A tryptophan, followed by a run of glycines and glutamates, stands out in one loop of the 8-oxo-dGTP diphosphatase from Rhodobacterales. This enzyme, possibly represented here by a single domain, is the target, and the binder is a nanobody of 118 residues. Every statement about binding rests on a predicted interface, so structures and outcomes alike are computed rather than measured.

Target sequence: MNFRGAKIILFLGDDLLILRRDHTEGIPWPGYLDFPGGAREPGETGMECALRETIEEVGLDLGPEALSWELFYDGLWYFAAHLPASRVDDVVWGGEGEGWMMMSPEEFIAREDAIPHFRSVLRDYMDARDAR

Starting nanobody: EVQLQESGGGLVQAGGSLRLSCAASGSILSSYMTGWYRQAPGKQREVVAVIQPDGIIKYVDSVKGRFTISRDNAKNTVYLQMNSLKPEDTAVYYCNVQDRFSSLDQEWGKGTLVTVSS

A model of the two together, with the target as the first chain:
Amino acid sequence: MNFRGAKIILFLGDDLLILRRDHTEGIPWPGYLDFPGGAREPGETGMECALRETIEEVGLDLGPEALSWELFYDGLWYFAAHLPASRVDDVVWGGEGEGWMMMSPEEFIAREDAIPHFRSVLRDYMDARDAR
Amino acid sequence: EVQLQESGGGLVQAGGSLRLSCAASGSILSSYMTGWYRQAPGKQREVVAVIQPDGIIKYVDSVKGRFTISRDNAKNTVYLQMNSLKPEDTAVYYCNVQDRFSSLDQEWGKGTLVTVSS
Repeated sequence: MNFRGAKIILFLGDDLLILRRDHTEGIPWPGYLDFPGGAREPGETGMECALRETIEEVGLDLGPEALSWELFYDGLWYFAAHLPASRVDDVVWGGEGEGWMMMSPEEFIAREDAIPHFRSVLRDYMDARDAR
Repeated sequence: EVQLQESGGGLVQAGGSLRLSCAASGSILSSYMTGWYRQAPGKQREVVAVIQPDGIIKYVDSVKGRFTISRDNAKNTVYLQMNSLKPEDTAVYYCNVQDRFSSLDQEWGKGTLVTVSS
């Protein structure tokens, strides 16, 4: 099945790297908090899409071995990666949207200006990890 | 709170050089990343070069070896030396400072136009 795009739950240490979407009229979820990721390009797998978008948006070249979890839901691939906190120093914002920030997973889940289904995906991911 | 002002843009022929300057109205904190972004007509804004808080410098691949970013902390000024200019370098160039942990705490300059003719 074709997919529309990919997203990554990206931990640098204990906190997530989170993006703020443009407030541009007509885009989905304007001004909302978002995961790194974006729309697929022709010929990409979900993993390739997530890795490419992470380089483009925040300058981090993870490699496929960094992705430790996957979920496909409603046309989107979701992945997770856990990197050392020191990797924040490697971030180079790509200039699209309104910026990036570090945010605890608990805060993201609680934010009403975070994309609602991403809050749900993150909660499910964290619950599964806590059950181990 | 910090105001940024770019200067040094202009018209130059391909193969030429320009030096852009970005003067800050306040102290650039050691925790801030500083850099240059550019936007060509009809394109999205893209990073060109940044100096990270620890002093590490990064460039986009298309300018490596041709552009040099530098910072003079005593003058609160960031520079971009652009050599071997190509028509595809034509864009409005923006200075930016941003917090190490969030680009939401950031400031932009007004931009300076660089036009490279063939």

Residues are numbered sequentially along each chain, not by an antibody scheme. At each step a script edits the best design so far, called the template, and the result is compared with it. The starting nanobody cannot be placed reliably on the target, so its residues begin without assignable contacts.

## Step 1: S102W and L104F

Two large aromatic side chains replace Ser102 and Leu104 in the binder's third complementarity-determining region (CDR3). Computed binding goes down. The variant has no dependable placement either, so contacts cannot explain the loss, and the edits are dropped.

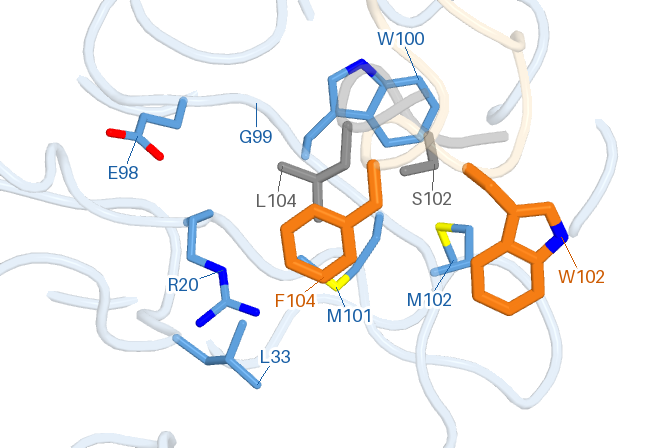
S102W and L104F near target Trp100 and Met101, with old side chains in gray, new ones in orange and target residues in blue. Dashes in these pictures mark polar contacts in a single prediction; the discussion ignores those that don't recur across predictions.

## Step 2: R100P and Q106N

In the binder's CDR3, Arg100 becomes a rigid, uncharged proline and Gln106 a shorter amide. Predicted affinity is essentially unchanged. The binding position remains uncertain, and the template stays as it is.

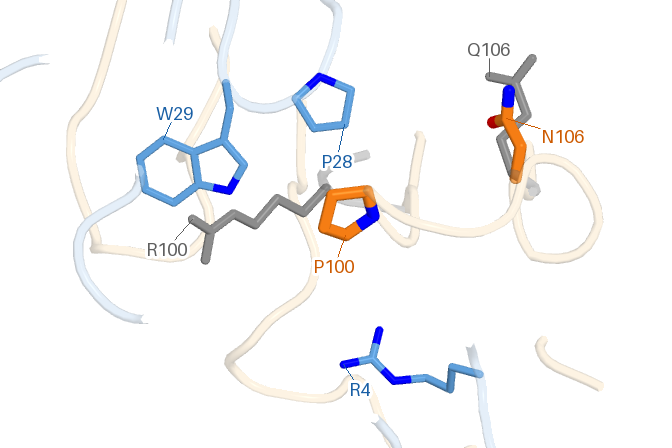
R100P and Q106N with target Arg4, Pro28 and Trp29, the old binder laid onto the new pose.

## Step 3: R100Y and L104S

The binder's Arg100 now gives way to an aromatic ring, while Leu104 becomes small and polar. The pair is predicted to be tolerated, without gain, and is not kept. Since neither design docks convincingly, this says little about what the positions need in a formed interface.

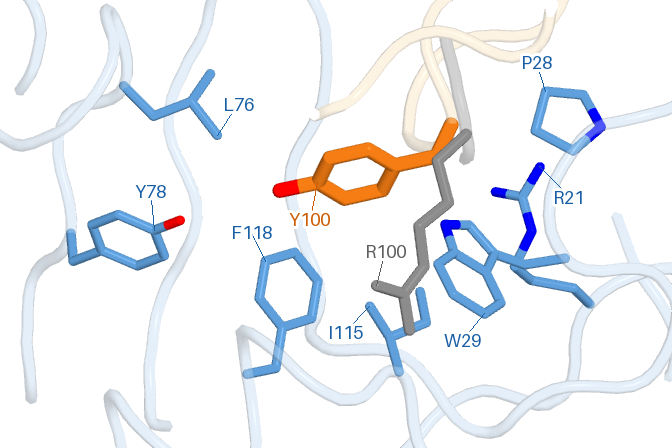
R100Y with target Pro28, Trp29 and Tyr78, the old binder laid onto the new pose.

## Step 4: Q52Y

Gln52, in the binder's CDR2, has no known partner and is exchanged for tyrosine. The result is a poorer predicted binder and is discarded. No trustworthy interface emerges to show why.

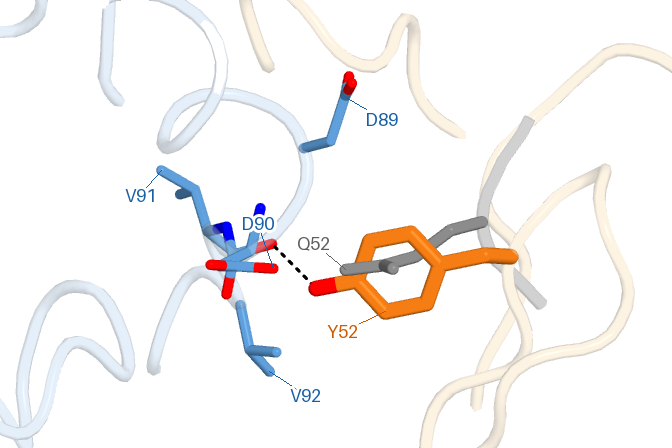
Q52Y beside target Asp89, Asp90, Val91 and Val92.

## Step 5: Q52I and S103R

Isoleucine takes the same CDR2 position, and the binder's Ser103 in CDR3 becomes a long, positively charged arginine. Together they are expected to hurt. Placement is still unresolved, the loss cannot be assigned to either edit, and both are set aside.

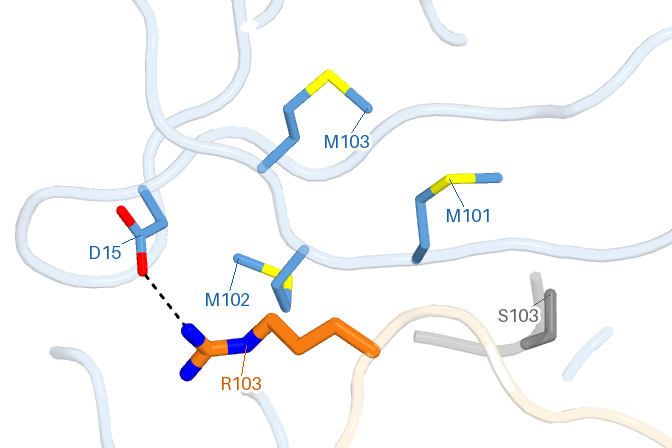
S103R with target Asp15, Met101, Met102 and Met103, the old binder laid onto the new pose.

## Step 6: D99L

A hydrophobic leucine replaces the acidic Asp99 near the start of the binder's CDR3. Predicted affinity decreases, so the aspartate stays. With no settled complex to inspect, the cause is unknown.

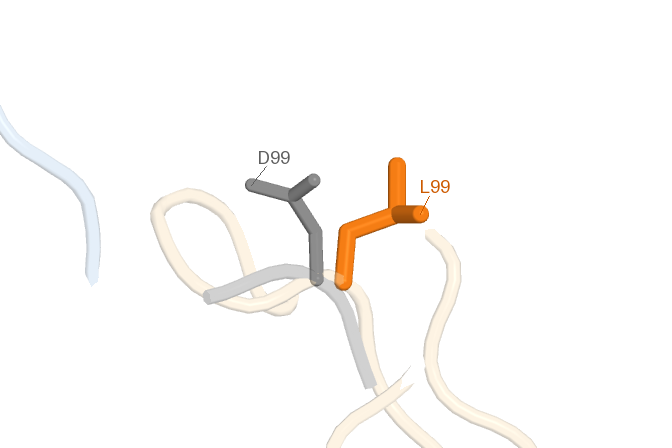
D99L, with no target residue close enough to be drawn.

## Step 7: F101L

The binder's Phe101, also in CDR3, loses its ring but remains hydrophobic as leucine. This edit is predicted to be damaging and is not retained. Again there are no reliable contacts to account for the result.

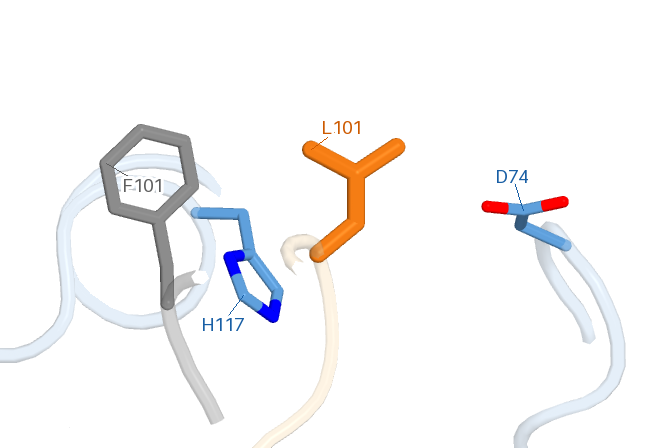
F101L with target Asp74 and His117, the old binder laid onto the new pose.

## Step 8: S103G

Glycine strips the side chain from the binder's Ser103 and allows its backbone more freedom. Computed binding goes down, and serine is kept. A floppier CDR3 could be responsible, although the uncertain docking gives no evidence for it.

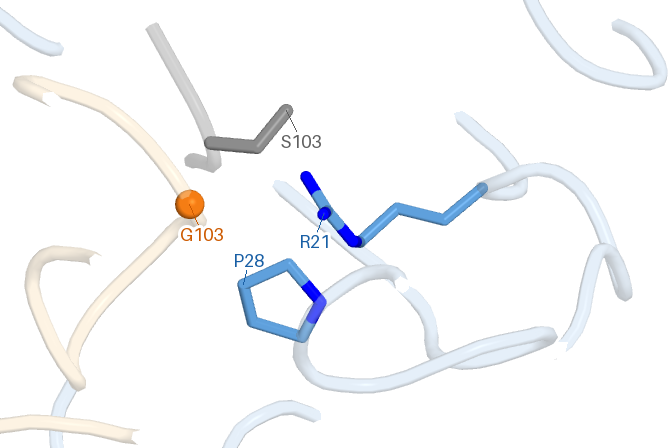
S103G with target Arg21 and Pro28, the old binder laid onto the new pose.

## Step 9: D105N

Asp105 in the binder's CDR3, so far without an identifiable partner, becomes asparagine, which keeps the shape but removes the negative charge. Predicted affinity increases greatly, and this design becomes the template.

The nanobody now takes a defined position along the target's stretch from Val88 to Met101. Asn105 itself makes no persistent contact there, so the gain appears to be indirect. The stretch includes target Asp89, Asp90, Glu96 and Glu98, and removing a negative charge may ease the approach to so acidic a surface. A change in the preferred shape of CDR3 is also possible.

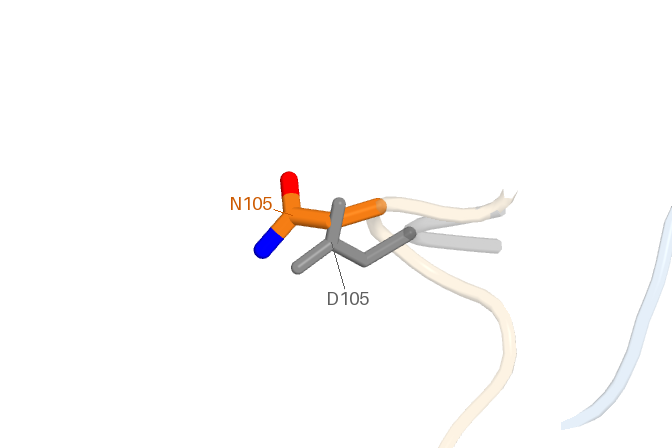
D105N, shown with no target residue because none lies close enough.

## Step 10: K58W

Lys58, in the binder's CDR2 region, hydrogen-bonds to the backbone of target Asp90 and lies against target Val92. It is changed to tryptophan. The variant is a much poorer predicted binder and is rejected.

The ring still meets Val92, but the hydrogen bond is gone. Lysine probably suits this spot because it offers both a hydrocarbon stem for the valine and a positive, hydrogen-bonding tip beside the target's aspartates.

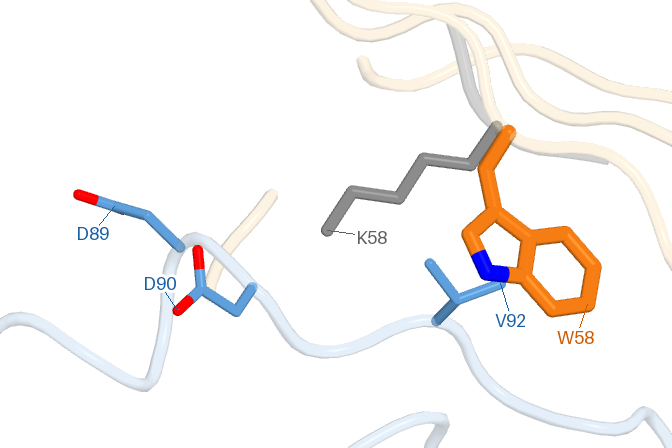
K58W next to target Asp89, Asp90 and Val92.

## Step 11: L104Y

The binder's Leu104 rests on target Met101, a pairing of nonpolar side chains, and is replaced by tyrosine. Computed binding falls sharply, so leucine remains.

The complex can no longer be placed with confidence. A plausible reading is that the longer, rigid ring and its hydroxyl do not fit where leucine does. That would agree with step 1, though phenylalanine was not tested alone there.

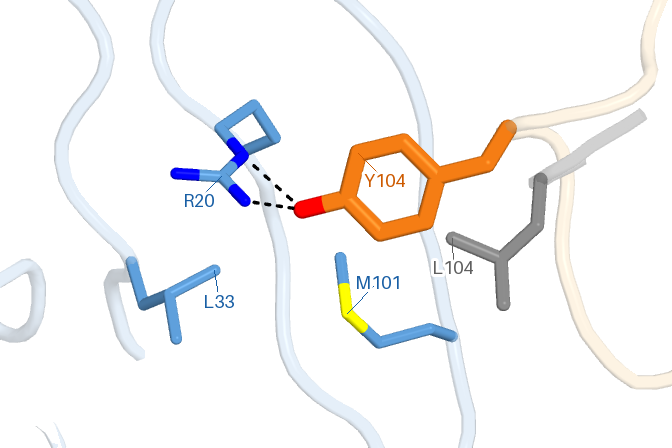
L104Y among target Arg20, Leu33 and Met101.

## Step 12: F101R

Arginine replaces the binder's Phe101, which leans on Val88 in a short helix of the target. The edit is predicted to be advantageous and is carried into the template.

Arg101 preserves the contact with Val88 and adds a salt bridge to neighbouring target Asp89. The gain probably comes from serving both residues at once, which neither phenylalanine nor the leucine of step 7 could do.

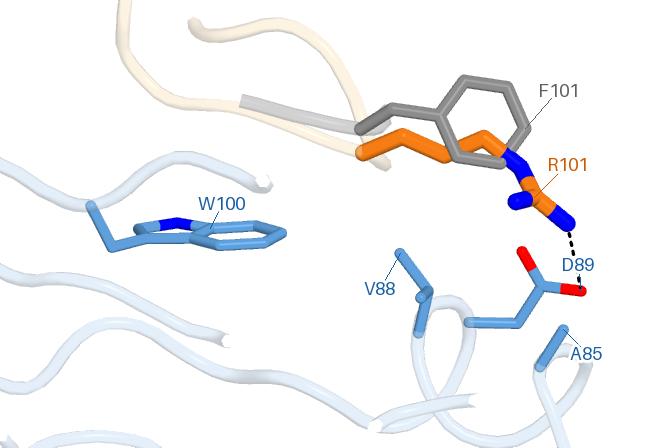
F101R with target Ala85, Val88, Asp89 and Trp100.

## Step 13: V50E and L104I

Val50, at the start of the binder's CDR2, touches target Val92 and becomes glutamate. At the same time the binder's Leu104, against target Met101, becomes isoleucine. The pair is expected to hurt badly and is abandoned.

The defined binding position is lost. Glutamate would bring a negative charge to a hydrophobic contact on an already acidic surface, while isoleucine branches closer to the backbone and may meet the methionine less well. Either or both could be responsible.

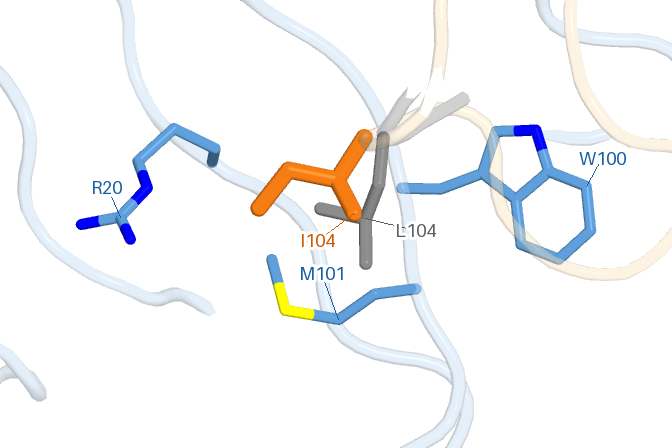
L104I near target Arg20, Trp100 and Met101.

## Step 14: R101Y

The binder's Arg101, which contacts target Val88 and pairs with target Asp89, is exchanged for tyrosine. Predicted affinity decreases, and the template keeps arginine.

Tyr101 still reaches Val88 and hydrogen-bonds to Asp89, so the partners are the same but the charge pairing is missing. Of the side chains tried here, only arginine is positive, which suggests that charge matters more than an aromatic ring.

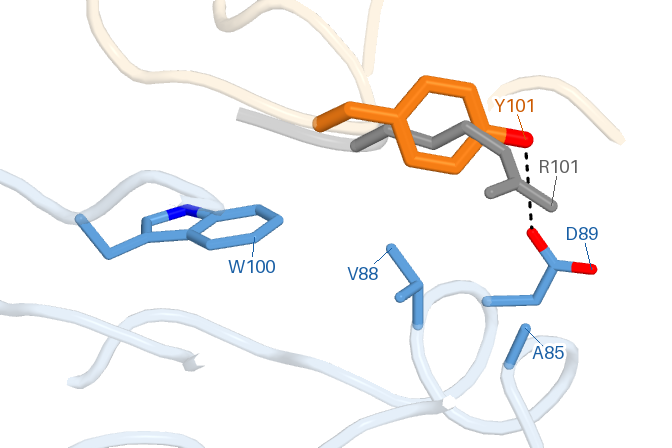
R101Y beside target Val88, Asp89 and Trp100.

## Step 15: S103Y

The binder's Ser103 sits against target Gly99 and hydrogen-bonds to the backbone of target Trp100, partly through its own backbone. Tyrosine is put in its place. The edit is predicted to be severely damaging and goes no further.

No convincing complex survives. Pairing with a target strand requires the chains to approach closely, and a large ring probably holds them apart.

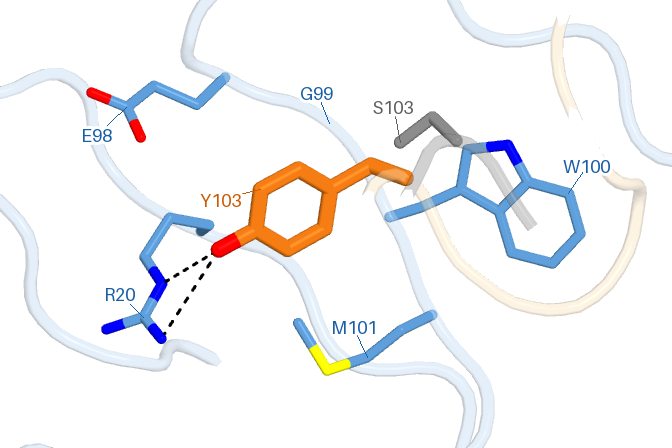
S103Y against the target strand from Glu98 to Met101, with target Arg20 also drawn.

## Step 16: Q106N

The binder's Gln106 lies on target Trp93 and hydrogen-bonds to the backbone of target Glu98. It is shortened to asparagine, this time as a lone edit. Computed binding stays about level, and the template is unchanged.

Asn106 keeps the tryptophan contact but loses the bond to Glu98. Elsewhere, binder Ser102 gains a hydrogen bond to the backbone of target Trp100, and binder Ser103 reaches target Trp93. In exchange, hydrogen bonds disappear between binder Arg45 and the target Gly97 backbone, and between binder Gln98 and target Trp100. These gains and losses seem to cancel.

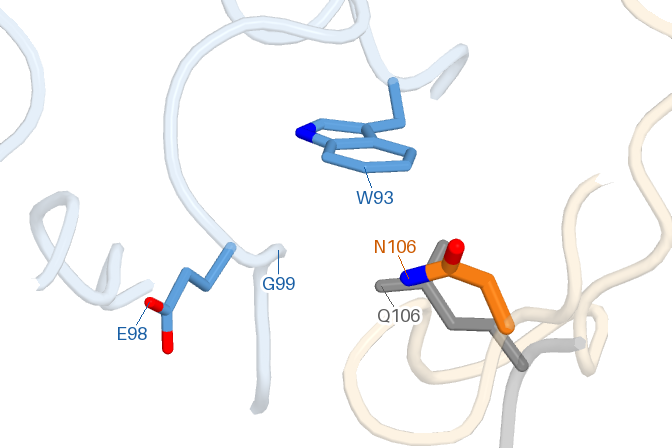
Q106N with target Trp93, Glu98 and Gly99.

## Step 17: M33V and S103T

Met33, in the binder's CDR1, only grazes target Val91 and becomes valine. The binder's Ser103, still against target Gly99 and bonded to the Trp100 backbone, becomes threonine. The combination is a better predicted binder, and both edits are kept.

Val33 has no lasting contact with the target. Thr103 retains the serine's interactions and also presses against target Trp93 and Trp100, although binder Gln98 loses its hydrogen bond to Trp100. Threonine's extra methyl group may fill a small space while preserving the hydroxyl, which glycine lacks, and avoiding the bulk of tyrosine or arginine. Neither edit is tested alone, however, so the credit cannot be divided.

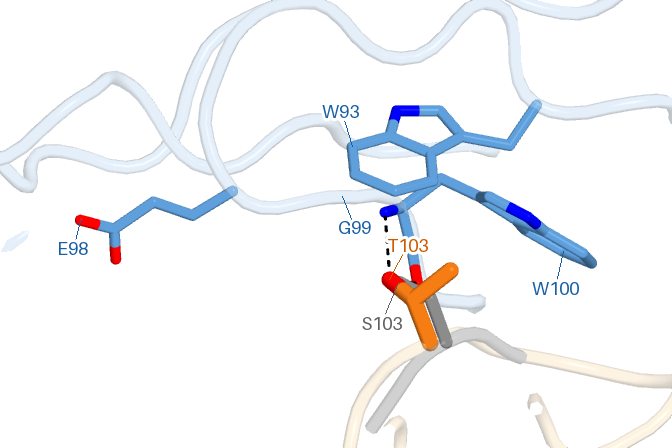
S103T with target Trp93, Glu98, Gly99 and Trp100.

## What the target wants

The design from step 17 is the best overall. It carries M33V, F101R, S103T and D105N, has a confidently modelled interface, and is a far better predicted binder than the starting nanobody.

Final nanobody: EVQLQESGGGLVQAGGSLRLSCAASGSILSSYVTGWYRQAPGKQREVVAVIQPDGIIKYVDSVKGRFTISRDNAKNTVYLQMNSLKPEDTAVYYCNVQDRRSTLNQEWGKGTLVTVSS

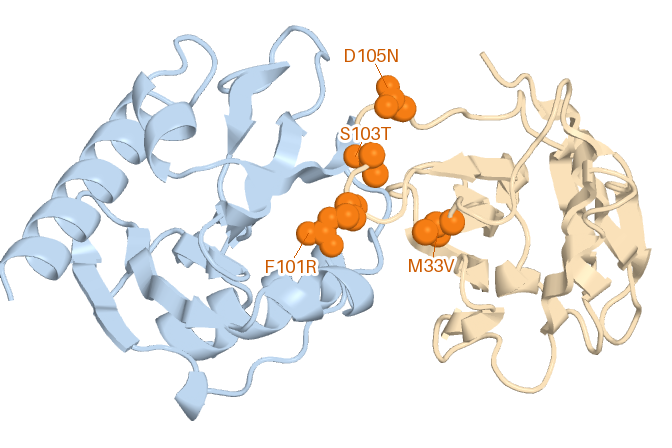
The whole final complex, with the target in pale blue, the binder in pale orange and side chains that differ from the start as orange spheres.

The modelled interface centres on target Trp93, which is surrounded by the binder's Tyr37, Thr103, Gln106 and Trp108. The glycine-rich loop that follows offers mainly backbone, and the nanobody's framework engages it. Binder Tyr37 hydrogen-bonds to the target's main chain at Trp93, Val47 at Gly94, and Arg45 at Gly95 and Gly97, while binder Gln44 rests on target Glu96. These framework residues are never edited, so their importance is inferred from contacts alone.

At the target's helix, the predictions favor long, positive side chains: binder Arg100 and Arg101 both form salt bridges with Asp89, and Arg101 also covers Val88. Nearby, they favor lysine over tryptophan at binder position 58, against target Val92. Along the target's strand they favor a small hydroxyl-bearing residue at binder position 103, where it can bond to the Trp100 backbone, and leucine at 104, which joins binder Ser102 against target Met101. Either amide is predicted to serve at binder position 106.

The predictions disfavor tyrosine at binder positions 103 and 104, loss of the positive charge at 58 or 101, and the combination of V50E with L104I. They also strongly favor asparagine over aspartate at binder position 105, where the largest predicted gain arises without a steady contact of its own.